Scientist: The target is an ABM domain-containing protein from Actinomycetes: MPVTVTLELRIKPEAVGAARDVLGRALQDTRAFDGNLGTDVLVDEDDEAHWLIYELWDTVEHDEAYRSFRAGPGRITELPPLLAAPPVKIRYTTTDI

The starting binder is: EPNYTERQQIIVDFVKEGKPDAFDFGDAEDLEIFKESQFEYVDGMSDEEFEEYVELWREILSR

Here is the predicted structure of the unmutated complex.
């Protein structure tokens, strides 16, 4: 069953350019990862430093495998110092309404 | 126990409150890097900016 994952980022205002570069490289791996059905970066119209990474995964297991990659060989070590707040991840299932 | 400034101690307390699983860091070293990077960031804030920073953390931690 497909799942949607959102990752809300609050970036230091002076670091938006660096974050664009870091995530631009990292999300190539995300979009190529087994089970990724698409990944978009959404930007708050009122705050250019407030981003939502919107990810679609074929199964929860594919999302979990991707997270394990990011905890090991796929660590994005350049990102943590660019953030103004902790990231917030939420995983959703789809309802039939 | 390091001698943190008042602002730094607030950040240390927030990170402790958040539990490792509450923050989407894939590795404990990344959380530590994030925490230490906040120290310099908040030291540059006005009092008003820091109050907004604290309210954002409280909102995140309430999830």
């Amino acid at each position: 069953m497909p799942v949607t994952v959102t990752l809300e980022l609050r970036i230091k205002p002076e670091a938006v350019g660096a974050a664009r570069d870091v995530l631009g490289r990292a999300l190539q791996d995300t979009r190529a990862f087994d089970g990724n059905l698409g990944t978009d970066v959404l930007v708050d119209e009122d705050d250019e430093a407030h981003w939502l990474i919107y990810e679609l995964w074929d199964t929860v297991e594919h999302d979990e495998a991707y997270r394990s990659f990011r905890a090991g060989p796929g660590r994005i070590t350049e990102l943590p110092p660019l953030l103004a707040a902790p990231p917030v991840k939420i995983r959703y299932t789809t309802t039939d309404i | 126990e390091p001698n943190y400034t008042e602002r730094q101690q607030i950040i240390v307390d927030f990170v402790k409150e958040g539990k490792p699983d509450a923050f989407d860091f894939g590795d404990a070293e990344d959380l530590e890097i994030f925490k230490e990077s906040q120290f310099e960031y908040v030291d540059g804030m006005s009092d008003e900016e820091f109050e907004e920073y604290v309210e954002l953390w409280r909102e995140i931690l309430s999830r």

Every structure and binding outcome here is predicted rather than measured.

Would D24S in the binder be expected to raise or lower binding?

Colleague: Neither, most likely, so the starting design remains the current lead. This loop aspartate rests against target L7, P87 and K89, which serine only grazes. Binder W57 gains a hydrogen bond to the target's A84 backbone, possibly compensating.

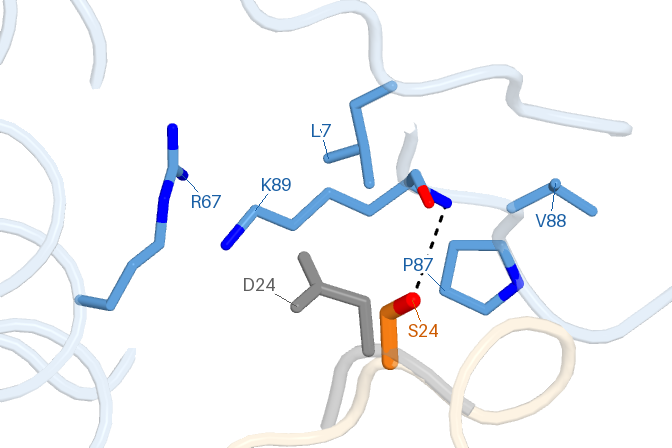
D24S near target L7, R67, P87, V88 and K89, with the old side chain gray, the new one orange and target residues blue. Here and below, any dashes link polar atoms that lie close in one sampled model; the text follows the consensus of the predictions, so the two can differ.

Scientist: Could P20L cost the binder some grip?

Colleague: No, the predicted grip tightens, and L20 is kept. The loop proline has no lasting contact, whereas leucine reaches target P86, plausibly a good nonpolar match. Binder D27 gains a salt bridge to target R75 and binder W57 bonds to the target's A84 backbone, while binder F23 and D24 leave target P86 and K89, respectively.

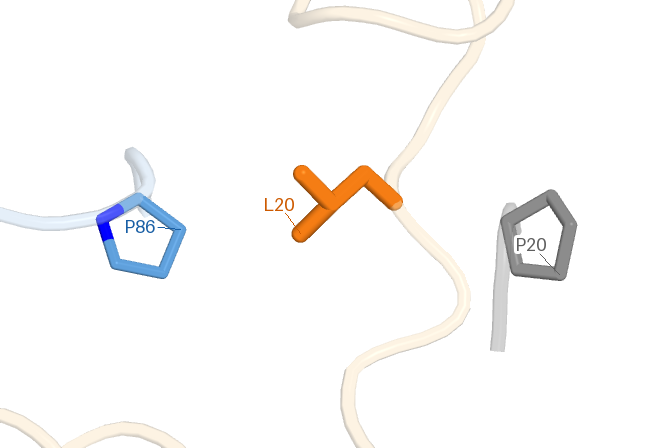
P20L beside target P86.

Scientist: Is W57H bad news for binding?

Colleague: Yes, predicted binding suffers badly. In helix 3, tryptophan covers target A85 and P86 and bonds to the A84 backbone. With histidine, the binder cannot be placed reliably, suggesting that the broad ring matters.

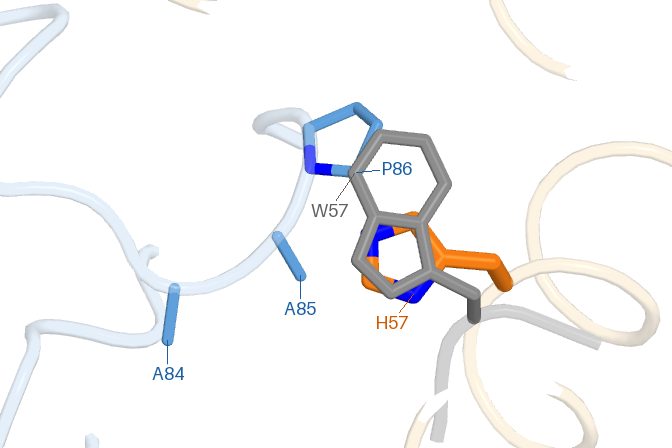
W57H with target A84, A85 and P86.

Scientist: Relative to the current lead, would I33V with I60V be expected to raise or lower binding?

Colleague: Raise it, most likely, and both carry forward. In helix 2, V33 still meets target P81; in helix 3, V60 keeps target P86 but gives up V88. Binder E59 gains a salt bridge to target R10, and binder F23 and R63 reach target P87 and V88, respectively. Smaller side chains may let neighbors settle, though this step cannot separate the replacements.

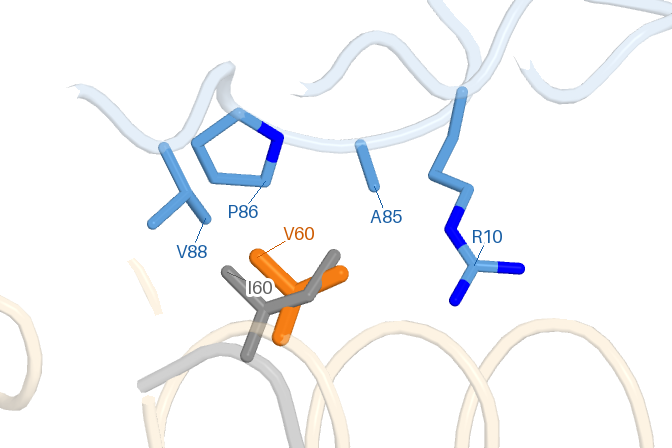
I60V with target R10, A85, P86 and V88.

Scientist: Could Y53W weaken the binder's hold?

Colleague: Yes, the modelled hold loosens, so Y53 stays. This helix 3 tyrosine only brushes target A84, while tryptophan hydrogen-bonds to its backbone. Binder F23 loses target P87, but other contacts form, so the contacts don't clearly explain the decline.

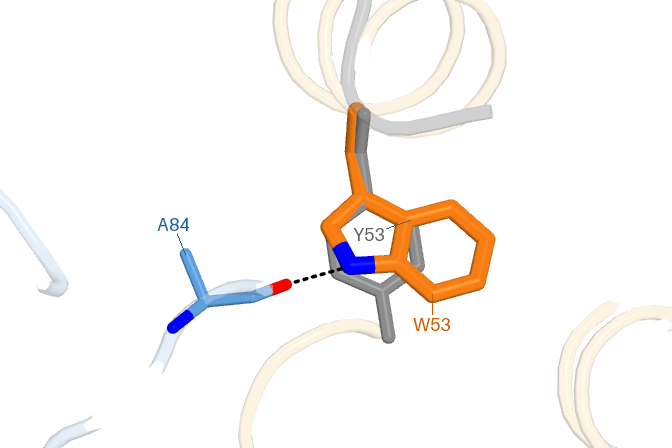
Y53W beside target A84.

Scientist: Does L20S spell trouble?

Colleague: Yes, expected binding falls sharply. Leucine lies against target P86, and the serine variant has no dependable bound arrangement. A small polar side chain probably cannot supply that nonpolar contact.

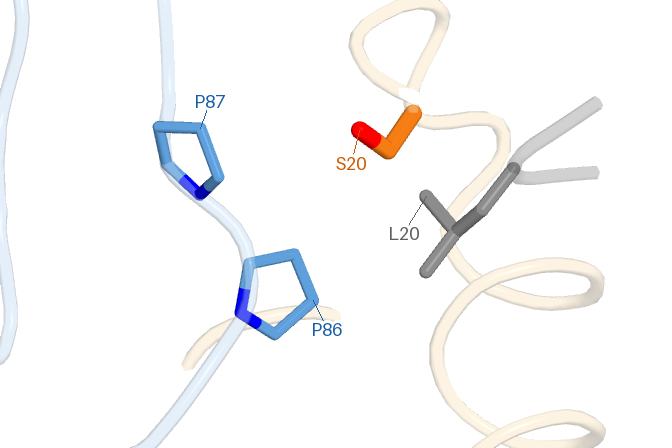
L20S laid onto the earlier design's pose, with target P86 and P87.

Scientist: Is F23I predicted to raise or lower binding?

Colleague: It is predicted to lower it greatly. The loop phenylalanine nestles among target L83, P86 and P87, and with isoleucine the binder's placement becomes uncertain. Both are hydrophobic, so the ring's shape or reach seems important.

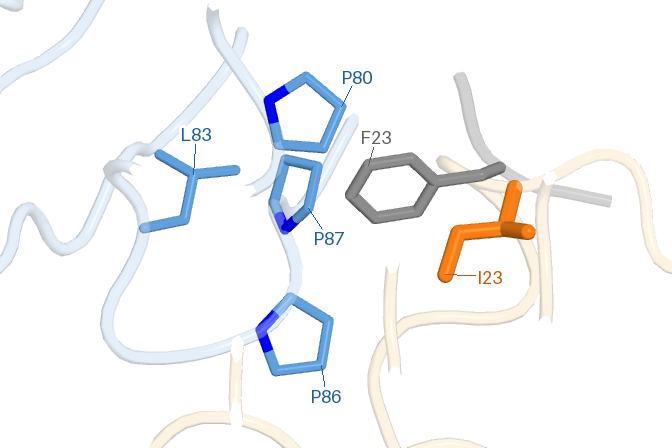
F23I laid onto the earlier design's pose, with target P80, L83, P86 and P87.

Scientist: Could Y41Q with W57F cost some grip?

Colleague: Yes, the predicted grip loosens drastically. Y41, in helix 2, lies against target K12, E14 and A84, while W57 spans target A84 to P86. No convincing complex emerges with the pair. Glutamine lacks the aromatic ring and phenylalanine lacks tryptophan's hydrogen-bond donor; either loss, or both, could be responsible.

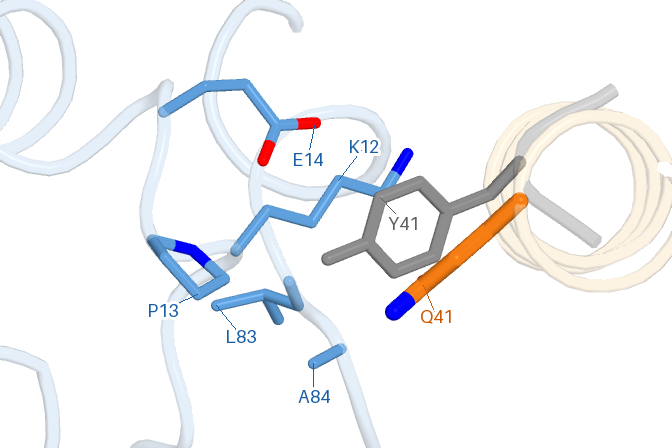
Y41Q with target K12, P13, E14, L83 and A84.

Scientist: Is D30S with F34Y bad news?

Colleague: Yes, computed binding suffers, and neither helix 2 replacement is kept. Serine gives up aspartate's salt bridge to target R75. Phenylalanine contacts target P80, L83, A85 and P86, but tyrosine retains only P80, perhaps because its hydroxyl suits that nonpolar patch poorly. Nearby contacts also rearrange, and the individual effects remain unresolved.

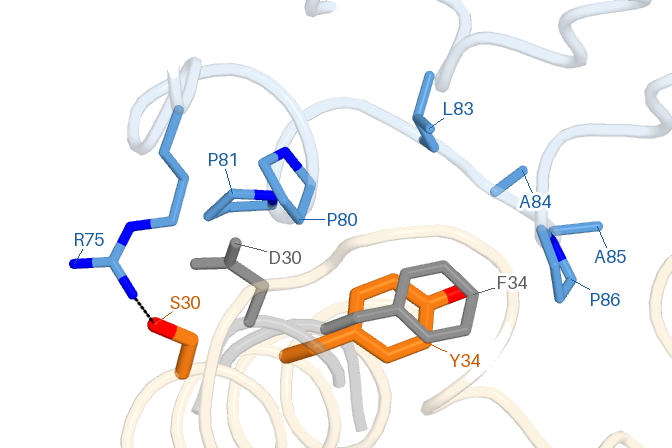
F34Y and D30S with target residues including R75, P80, L83, A85 and P86.

Scientist: Which way would L20P move predicted binding?

Colleague: Far down, most likely. Restoring the original proline removes the leucine that meets target P86 and leaves no trustworthy placement. Proline may also constrain the loop unfavorably.

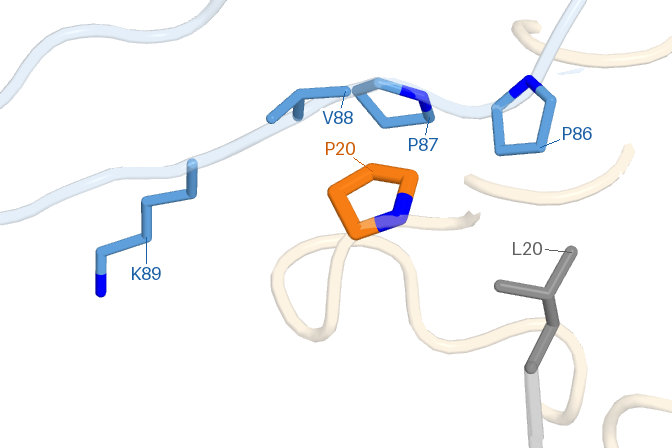
L20P laid onto the earlier design's pose, with target P86, P87, V88 and K89.

Scientist: Might V60W loosen the grip?

Colleague: Yes, the modelled grip is much weaker. Tryptophan keeps valine's contact with target P86 and adds a hydrogen bond to its backbone, while binder R63 no longer sits near the like-charged target R10. Those changes don't explain the loss; excess bulk is one possibility.

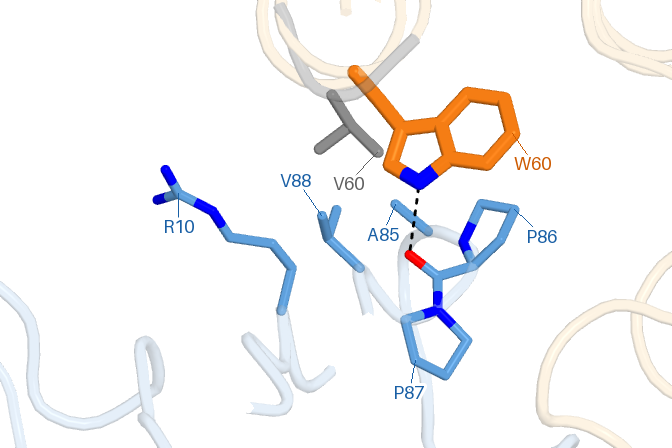
V60W with target R10, A85, P86, P87 and V88.

Scientist: Would D24G with D27E be bad for binding?

Colleague: No, the prediction is about neutral, and the current lead stands. In the loop, glycine loses aspartate's contact with target K89, while the longer glutamate settles against target R75, which D27 hardly reaches in the current lead. The effects may cancel, or both may be small.

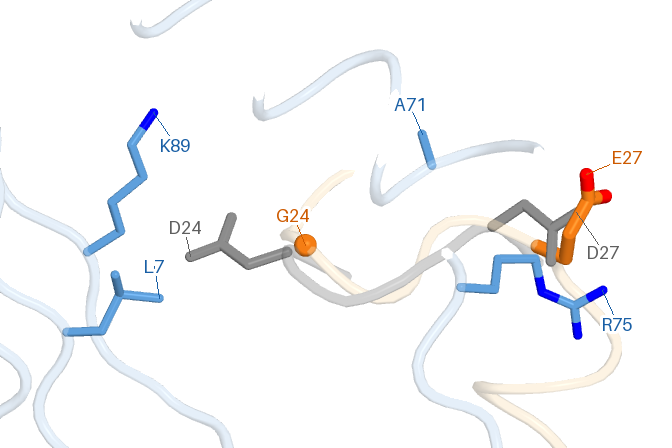
D24G and D27E with target L7, A71, R75 and K89.

Scientist: Would L20F be expected to raise or lower binding?

Colleague: Lower it a great deal, most likely. The binder shifts, and phenylalanine finds no stable contact to replace leucine's with target P86. Binder F23 loses target P87, and binder R63 loses its salt bridge to target E8. Hydrophobicity alone apparently isn't enough here.

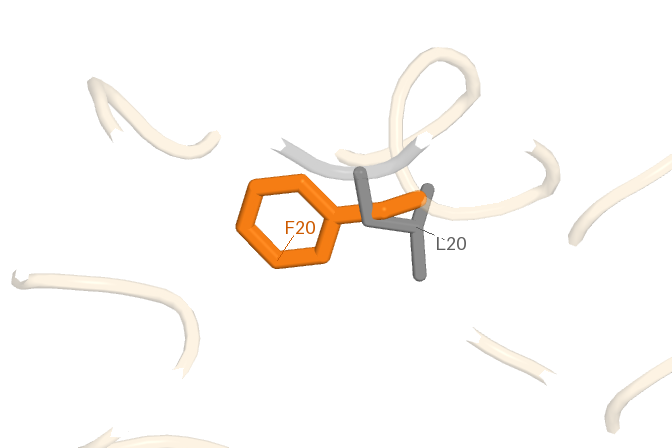
L20F with the old binder laid onto the new pose and no target residue close enough to draw.

Scientist: Could D21E with D30L cost the binder some hold?

Colleague: No, the predicted hold tightens, and both join the current lead. Loop position 21 has no persistent target contact either way. L30 trades the salt bridge with target R75 for packing against R75, T77 and P80, and binder D27 now leans on that arginine too. Leucine plausibly suits the carbon-rich parts of those residues, although its effect isn't isolated.

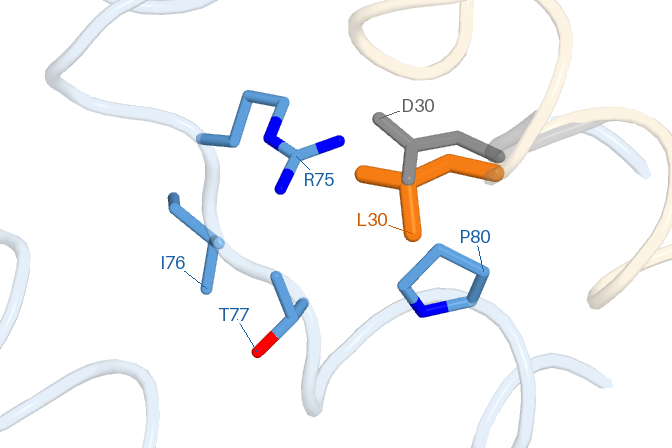
D30L with target R75, I76, T77 and P80.

Scientist: Is V33I bad news?

Colleague: Yes, expected binding drops, so V33 stays. Both side chains touch target P81, and the contacts offer no explanation. This reversal does show that valine is favored here in the current lead.

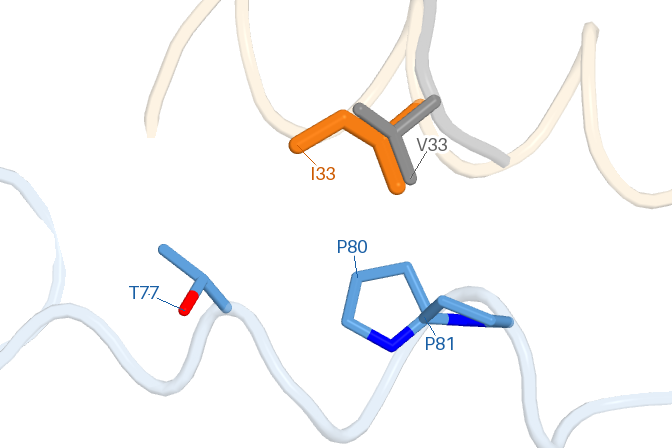
V33I with target T77, P80 and P81.

Scientist: Is V60R expected to strengthen or weaken binding?

Colleague: Weaken it severely, by prediction. Valine sits against target A85 and P86. Arginine keeps A85 and forms a salt bridge with target E8, but loses P86 and brings positive charge beside target R10. Repulsion may contribute, while bulk would also fit the tryptophan result.

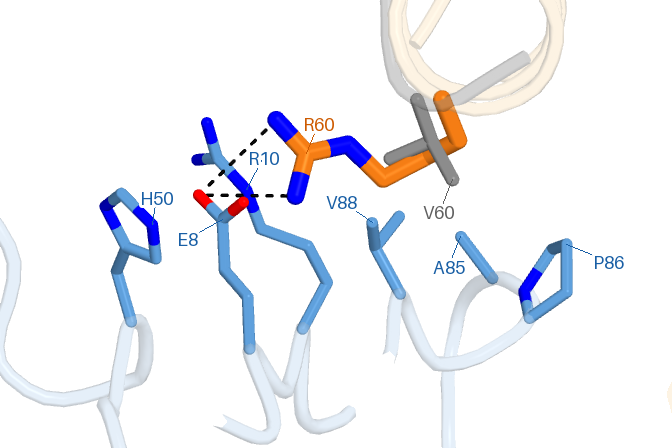
V60R with target E8, R10, H50, A85, P86 and V88.

Scientist: Could Y53H cost some grip?

Colleague: No, the computed grip tightens, and H53 is kept. Histidine fits against target A84, which tyrosine only skims. Binder S37 gains a hydrogen bond to target K12, and binder Q38 one to the target's A84 backbone, though binder W57 loses target A85. Given the decline with tryptophan, a smaller ring may let the helices seat better.

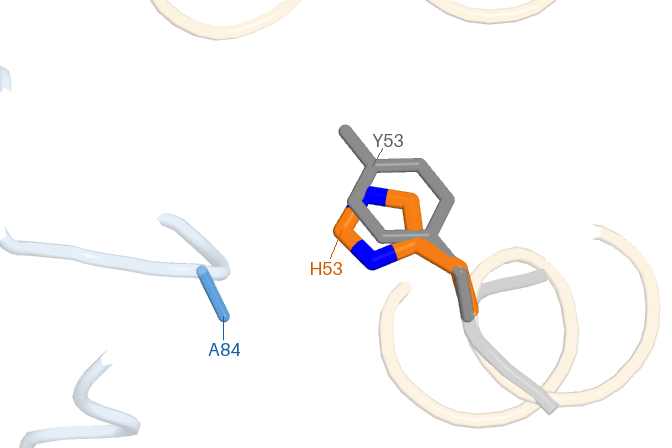
Y53H beside target A84.

Scientist: Which design comes out best overall?

Colleague: The one carrying P20L, D21E, D30L, I33V, Y53H and I60V, which has a confidently modelled interface and is predicted to bind far better than the start: EPNYTERQQIIVDFVKEGKLEAFDFGDAELLEVFKESQFEYVDGMSDEEFEEHVELWREVLSR

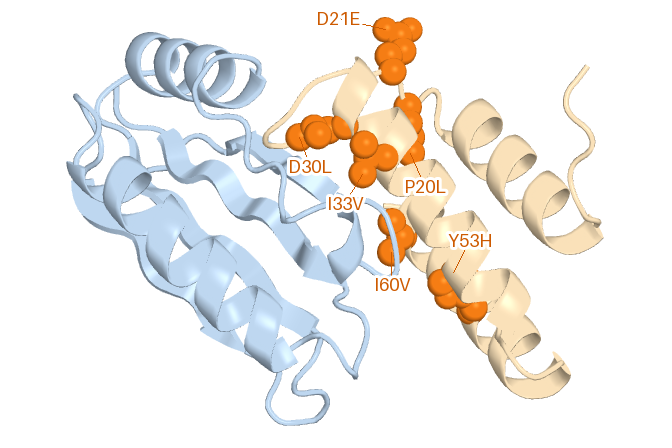
The whole final complex, with the target pale blue, the binder pale orange and side chains that differ from the start as orange spheres.

Scientist: So what does this target want from a binder?

Colleague: The predictions favor closely fitted nonpolar cover over the target's proline-rich stretch from P80 to P87. The binder supplies it with leucines at 20 and 30, aromatic rings at F23, F34, Y41 and W57, and compact H53 and V60, with valine also preferred at 33. Binder F25 extends the cover to target L7, I53, I76 and L79.

Polar contacts surround that core. Binder D27 and E29 pair with target R75, binder E59 with target R10, and binder R63 with target E8, while binder S37, Q38 and the backbones of F25 and G26 provide hydrogen bonds. Most of these positions are never varied, so their importance is inferred.

The predictions argue against serine, proline or phenylalanine at binder position 20, isoleucine at 23 or 33, histidine at 57, tryptophan at 53, and tryptophan or arginine at 60. Overall, they seem to favor suitable size and shape over an extra hydrogen bond or salt bridge.